The starting design was a 91-residue minibinder modelled against a DUF3820 family protein from Mesonia, with two helices lying against a mostly helical site. The target sequence may represent one domain of the protein.

Target sequence: MQNNEQLIELAYAKMYFGKYKDWYLSDVPEPYFVWFNKKGFPPGKTGEQMRAVFELKINGLEYLLKEIRQKYPNPKKI

Starting design: MTTLERFFALFQEVLRVLFRFRPPFDRLYRRLRRLEREAARNGATAAVQAQIREVERQIRRLRRRENRPVRRFRRRFARLRRQLAAEEAAQ

Here is the predicted structure of the unmutated complex.
């Protein structure tokens, strides 16, 4: 299964609550995710997306999500 | 395969590798949370503080192990990004 759609979806995923509501997950400051990683990410798809973005952030690869946004439109706004 | 297709394939490979590290990280952070709750409830005894420090050391060690493949991925992404930029400039 080609999962480019999952990666594009991750690039456009947004924070749905809290101080950074409506920010792309990739734009949320790393310390905020460090707190969630320590206390627990939400269950389900939201938590999986936040974990994926956190792992990219701490490994210096979050810029790749920004590059995807530059190449593809938001699939939710077609 | 186009360069953009190679970019997505490499990105999926990166996530697969990072996700392989996720279960052991999750176990260590669960232990850390339990120890911190114990310290908050019953006081941060020397024994509890020592256990917290040991879990934090194990987390740091696991991050170092993850960093090796990540450095290789960064180099591969740098090459693909340069190629993409060159292809776009030629259009």

All structures and binding outcomes described here were computed, and none was measured experimentally.

On the binder's first helix, F7, F8, F11 and L15 covered a hydrophobic patch formed by target L7, I8, L56, L64, L65 and I68. Further along, binder L18 touched target E55, while binder R22 and D26 met target R51. From the second helix, binder F77 rested on target L64, and binder R81 and E88 formed salt bridges with target E67 and K71, respectively. Each mutant was built on the best design so far, the incumbent, and compared with it.

The first mutant, F7I, had lower predicted affinity than the starting design. The phenylalanine had lain against target L64 and I68, whereas isoleucine made no consistent contact, and binder R81 also lost its packing against target E67. Isoleucine is hydrophobic but shorter and branched near the backbone, so it probably could not span the same gap. The starting design remained the incumbent.

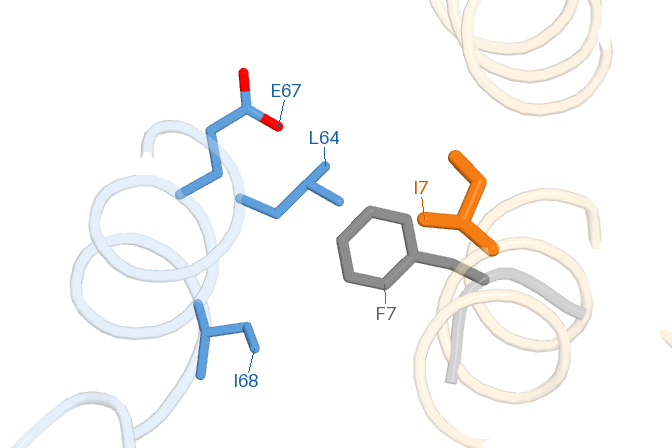
F7I beside target L64, E67 and I68, with the old side chain in gray, the new one in orange and target residues in blue. The close-ups each come from a single predicted structure, whose polar contacts are dashed; the text goes by what most predictions agree on, which may be fewer bonds.

At the same position, F7Q was predicted to be very harmful and was dropped. Glutamine gave up the contacts with target L64 and I68 and only grazed target K71. Binder F73 gained packing on target L61 and L64, but binder R81 lost contact with target Y63, and the salt bridge from binder E88 to target K71 disappeared. Together, the two substitutions suggested that this position needs both reach and a nonpolar surface.

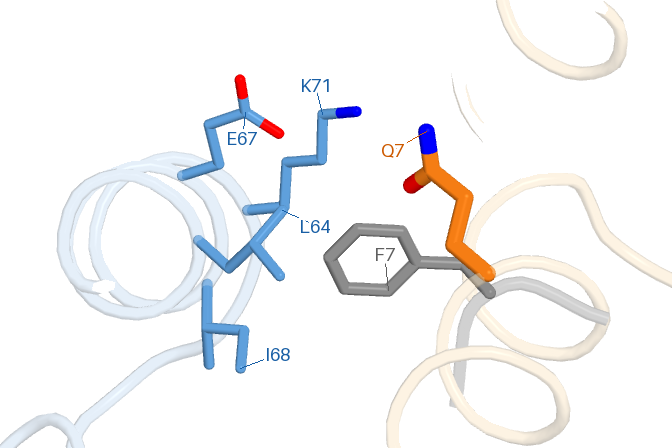
F7Q with target L64, E67, I68 and K71.

The double mutation F11Y/E36N lowered predicted affinity and was not kept. Binder F11 had sat among target L7, L56, L64, L65 and I68, and tyrosine retained all of these except L64. Binder E36 had only brushed target K38 and K39, and asparagine made no lasting contact. The salt bridge from binder D26 to target R51 was also lost. A hydroxyl in a hydrophobic pocket could be costly, as could removing a negative charge near lysines, but the two effects could not be separated.

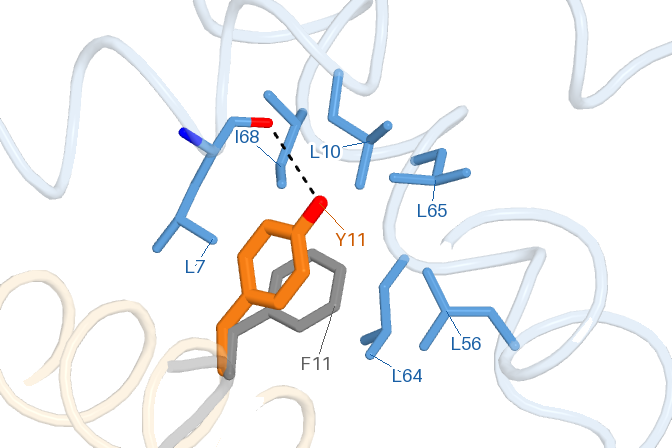
F11Y among target L7, L10, L56, L64, L65 and I68.

For R22N/R63L, predicted affinity was much lower, and the incumbent stood. Binder R22 had packed against target R51 despite their like charges, and binder R63 had lightly touched target N37, F54 and I58. The mutant could not be placed reliably on the target, so its contacts could not be interpreted. One or both long, charged side chains may have helped to position the binder.

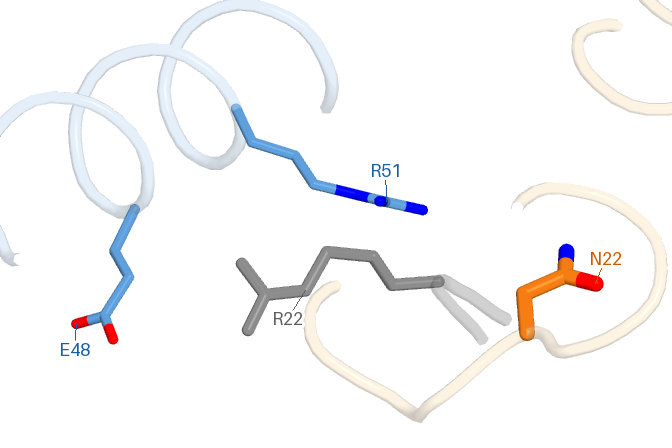
R22N with target E48 and R51.

F8M was predicted to be helpful and became the incumbent. Phenylalanine had contacted target N4, L7, I8, I68 and Y72, and methionine kept all but I8. The contacts alone did not account for the gain. One possibility is that a slender, flexible hydrophobic side chain fits between these target residues more easily than a rigid ring.

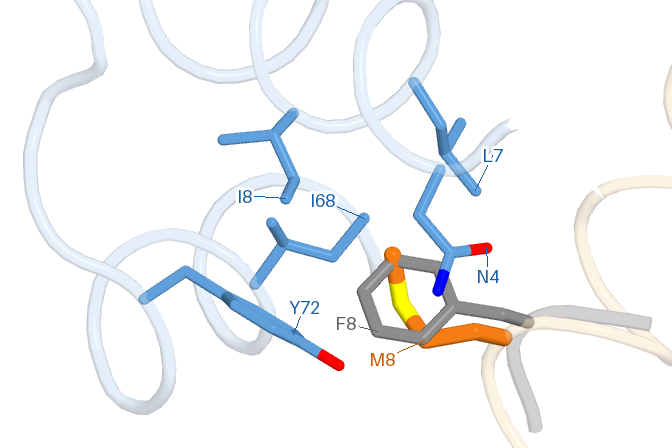
F8M with target N4, L7, I8, I68 and Y72.

On the F8M background, R81Q left predicted affinity about the same and was not adopted. Arginine had packed on target Y63 and E67 and formed a salt bridge with the latter. Glutamine stayed against Y63 and hydrogen-bonded to E67, suggesting that a neutral polar group could substitute for the charge. Elsewhere, binder F7 gained packing on target E67, binder R22 gained polar contacts with target N37 and E55, and binder Y29 lost its hydrogen bond to target N37.

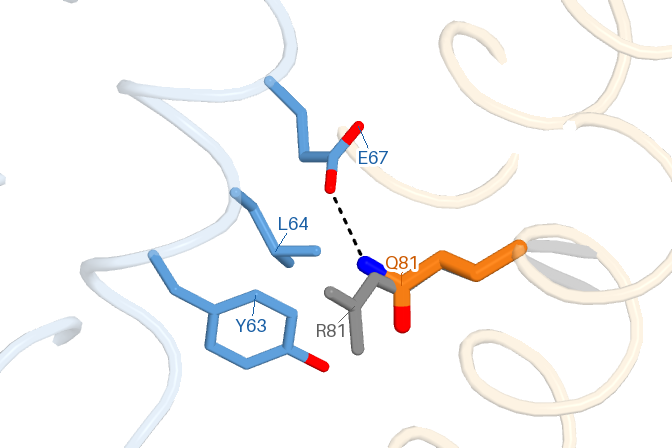
R81Q with target Y63, L64 and E67.

With F77Y, predicted affinity fell, so F8M remained the incumbent. Tyrosine preserved the phenylalanine's contact with target L64, added packing on target Y63 and hydrogen-bonded to target E67. Binder F7 and F73 also gained hydrophobic contacts, while binder R81 lost its packing on target Y63. The tyrosine may have competed with R81 for the same target residues, but the contacts offered no clear explanation. An added hydrogen bond did not guarantee a better prediction.

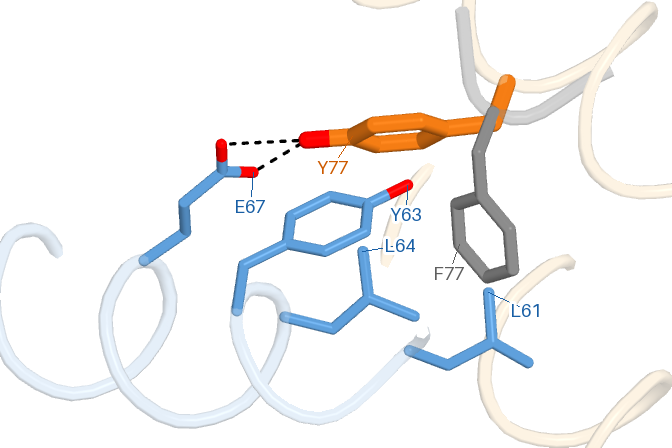
F77Y with target L61, Y63, L64 and E67.

L18F raised predicted affinity and was carried forward, making F8M/L18F the incumbent. Leucine had packed only on target E55, whereas phenylalanine also reached target L56 and N59. Neighbouring binder L15 lost its contact with target L56. The larger ring appeared to take over that part of the hydrophobic patch and extend the covered surface towards its polar rim.

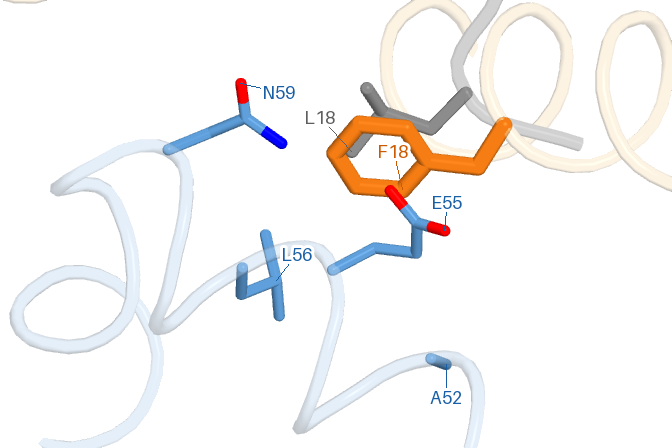
L18F with target A52, E55, L56 and N59.

F77L was predicted to be harmless but brought no gain, and the incumbent was unchanged. Leucine made only marginal contact with target L64, on which phenylalanine had packed. Meanwhile, binder L15 gained contacts with target L10 and L56, and binder Q12 gained a hydrogen bond to target N4, which may have compensated. Position 77 thus seemed to accept a smaller nonpolar residue more readily than the larger, more polar tyrosine.

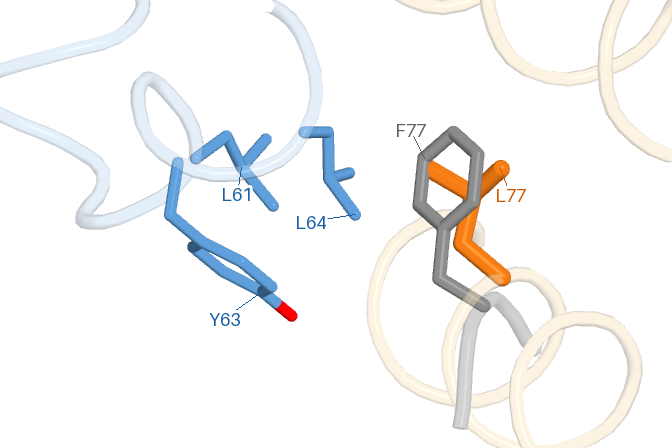
F77L with target L61, Y63 and L64.

The mutation Q12N had no appreciable effect on predicted affinity and was not retained. Glutamine had hydrogen-bonded to the backbone of target N3 and packed on target L7. The shorter asparagine made neither contact and lay against target Q2, while binder R33 lost its packing on target K38. The hydrogen bond near the target's N-terminus appeared dispensable, perhaps because water competes well for such peripheral groups.

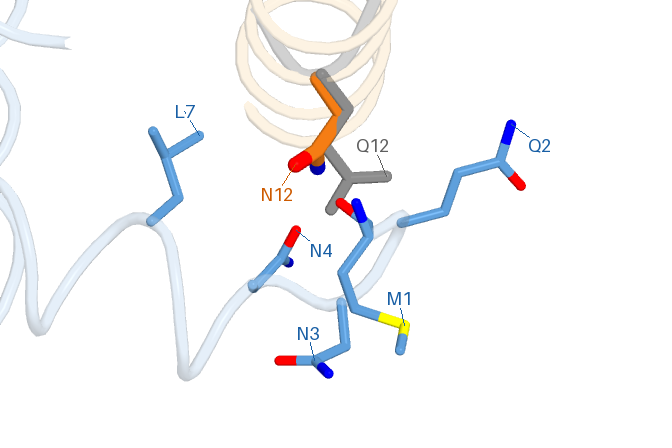
Q12N with target M1, Q2, N3, N4 and L7.

R22E sharply reduced predicted affinity and was discarded. In the incumbent, binder R22 formed a salt bridge with target E48 while packing against the like-charged target R51. Glutamate kept that packing and formed a salt bridge with R51, but lost the one with E48. A negative charge may have been poorly suited to a site near target E48 and binder D26, which already paired with R51. The like-charge contact had been a poor guide to the value of the arginine.

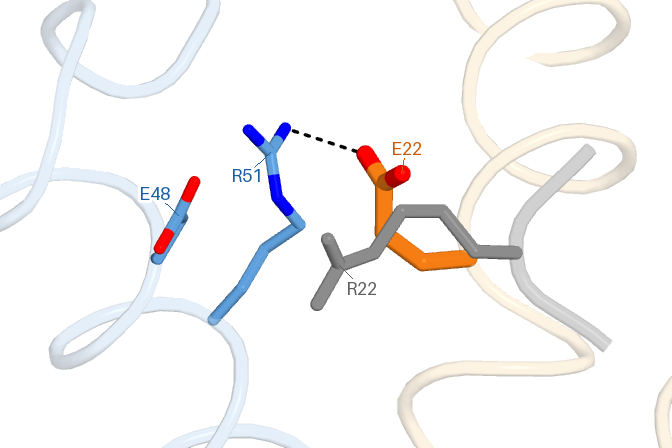
R22E with target E48 and R51.

F11M/R63A was predicted to be strongly harmful and was set aside. Methionine at binder position 11 kept the contacts with target L7, L56, L64 and I68 but no longer reached L65. Alanine at position 63 removed a salt bridge to target E55 and packing on target I58 that arginine made in the incumbent. Binder Y29 and R33 also lost contacts with target N37 and K39, respectively, although binder Q12 gained a hydrogen bond to target N4. A less completely filled pocket and the missing charge pair were both plausible causes, and neither was tested alone.

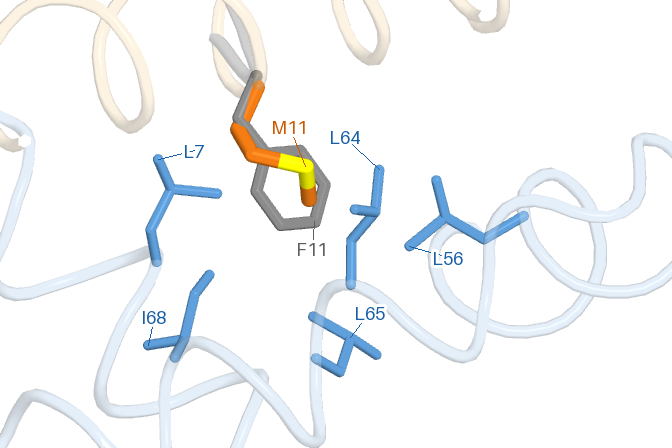
F11M among target L7, L56, L64, L65 and I68.

Predicted affinity was essentially unchanged by Y29M, and tyrosine was kept. It had packed on and hydrogen-bonded to target N37, whereas methionine only skimmed target N37 and K38. Target E55 exchanged its salt bridge with binder R63 for one with binder R22, and binder R33 lost contact with target K39. This polar edge seemed able to rearrange at little cost.

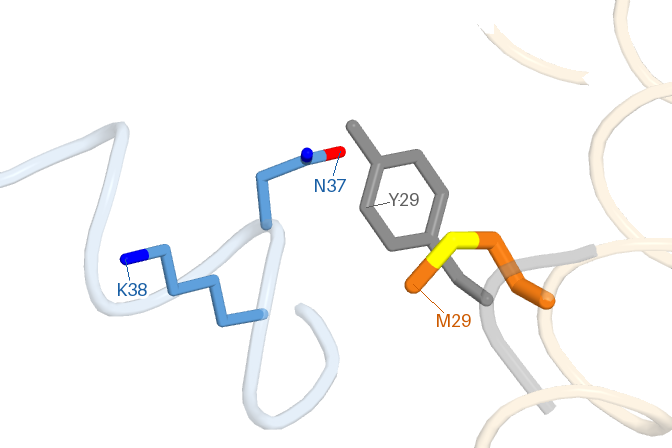
Y29M with target N37 and K38.

The F18Y mutant had much lower predicted affinity and did not replace the incumbent. Phenylalanine had packed on target E55, L56 and N59, but tyrosine left that site and made only faint contact with target E48 and R51. The binder's pose shifted, and the salt bridge from binder D26 to target R51 was lost. The ring's original site may have had no room for a hydroxyl, or no partner to make up for burying it.

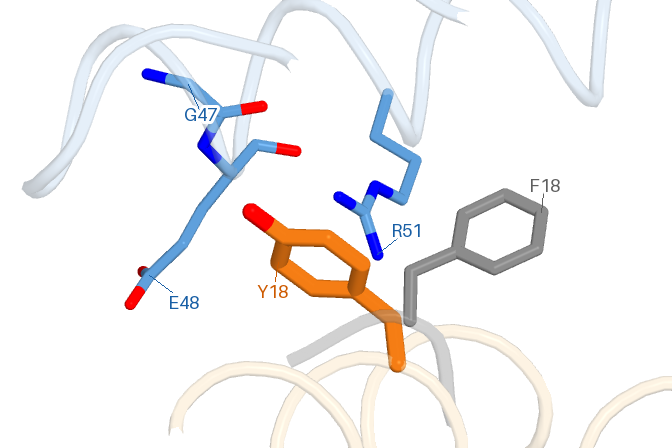
F18Y with target G47, E48 and R51, showing the old binder superimposed on the new pose.

F18L/E88D was predicted to be harmful and was not carried forward. Leucine at binder position 18 again packed only on target E55, losing L56 and N59, while aspartate at position 88 preserved the salt bridge to target K71. Binder L15 regained target L56, and binder Q12 and F19 picked up contacts with target N4 and A52, respectively. Given the earlier result with L18F, loss of the ring was the likelier cause, although a cost from the shorter aspartate could not be excluded.

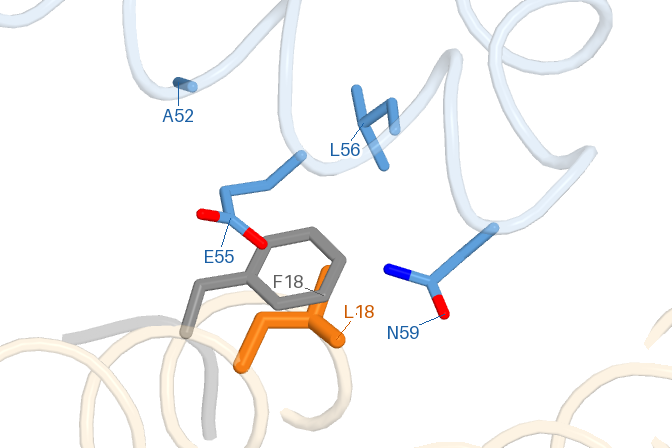
F18L with target A52, E55, L56 and N59.

P69V/R72P gave higher predicted affinity and became the incumbent. Neither position, both in the binder's second helix, made consistent contact with the target before or after mutation. Elsewhere, binder F7 gained packing on target E67, binder F77 reached target L61, and binder E66 hydrogen-bonded to target N59. Binder R74 lost its hydrogen bond to the backbone of N59, and binder R33 lost packing on target K38. Because proline constrains the backbone, moving it may have altered how the helix met the target, but the separate contributions of the mutations were unknown.

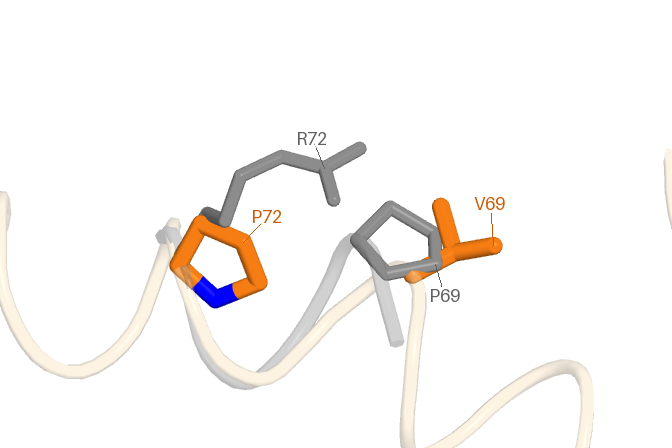
P69V/R72P in the binder, with no target residue close enough to be drawn.

The best design overall was F8M/L18F/P69V/R72P. Its predicted affinity was much higher than that of the starting design, and its interface was modelled with confidence.

Final design: MTTLERFMALFQEVLRVFFRFRPPFDRLYRRLRRLEREAARNGATAAVQAQIREVERQIRRLRRRENRVVRPFRRRFARLRRQLAAEEAAQ

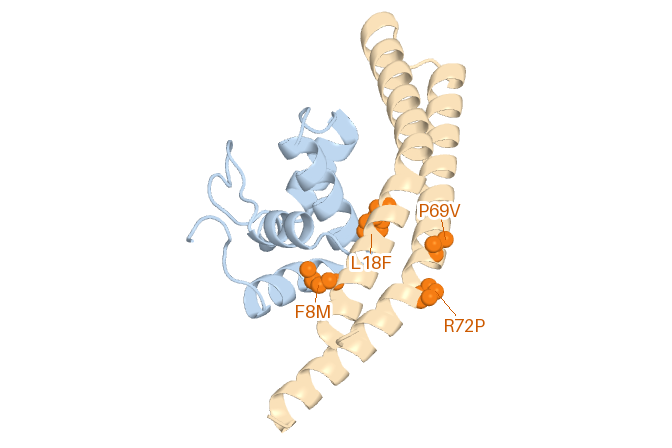
The final complex, with the target in pale blue, the binder in pale orange and side chains that differ from the start as orange spheres.

For this target, the predictions favor close nonpolar packing from the binder's first helix onto target L7, L56, L64, L65 and I68. That means phenylalanine at binder position 7 against target L64, flexible methionine at 8 between target L7, I68 and Y72, and phenylalanine at 18 over target E55, L56 and N59. Phenylalanine also appears suited to the central pocket at position 11, although it was replaced only in double mutants. Around this core, the predictions favor arginine at binder position 22 near target E48, and possibly at 63 near target E55. The second helix did better with valine at 69 and proline at 72, taken as a pair. Binder positions 12, 29 and 81 tolerated the substitutions tried, and 77 accepted phenylalanine or leucine. The changes to avoid, according to the predictions, are a shorter or polar side chain at 7, a negative charge at 22, and tyrosine in place of phenylalanine at 18, 77 and perhaps 11.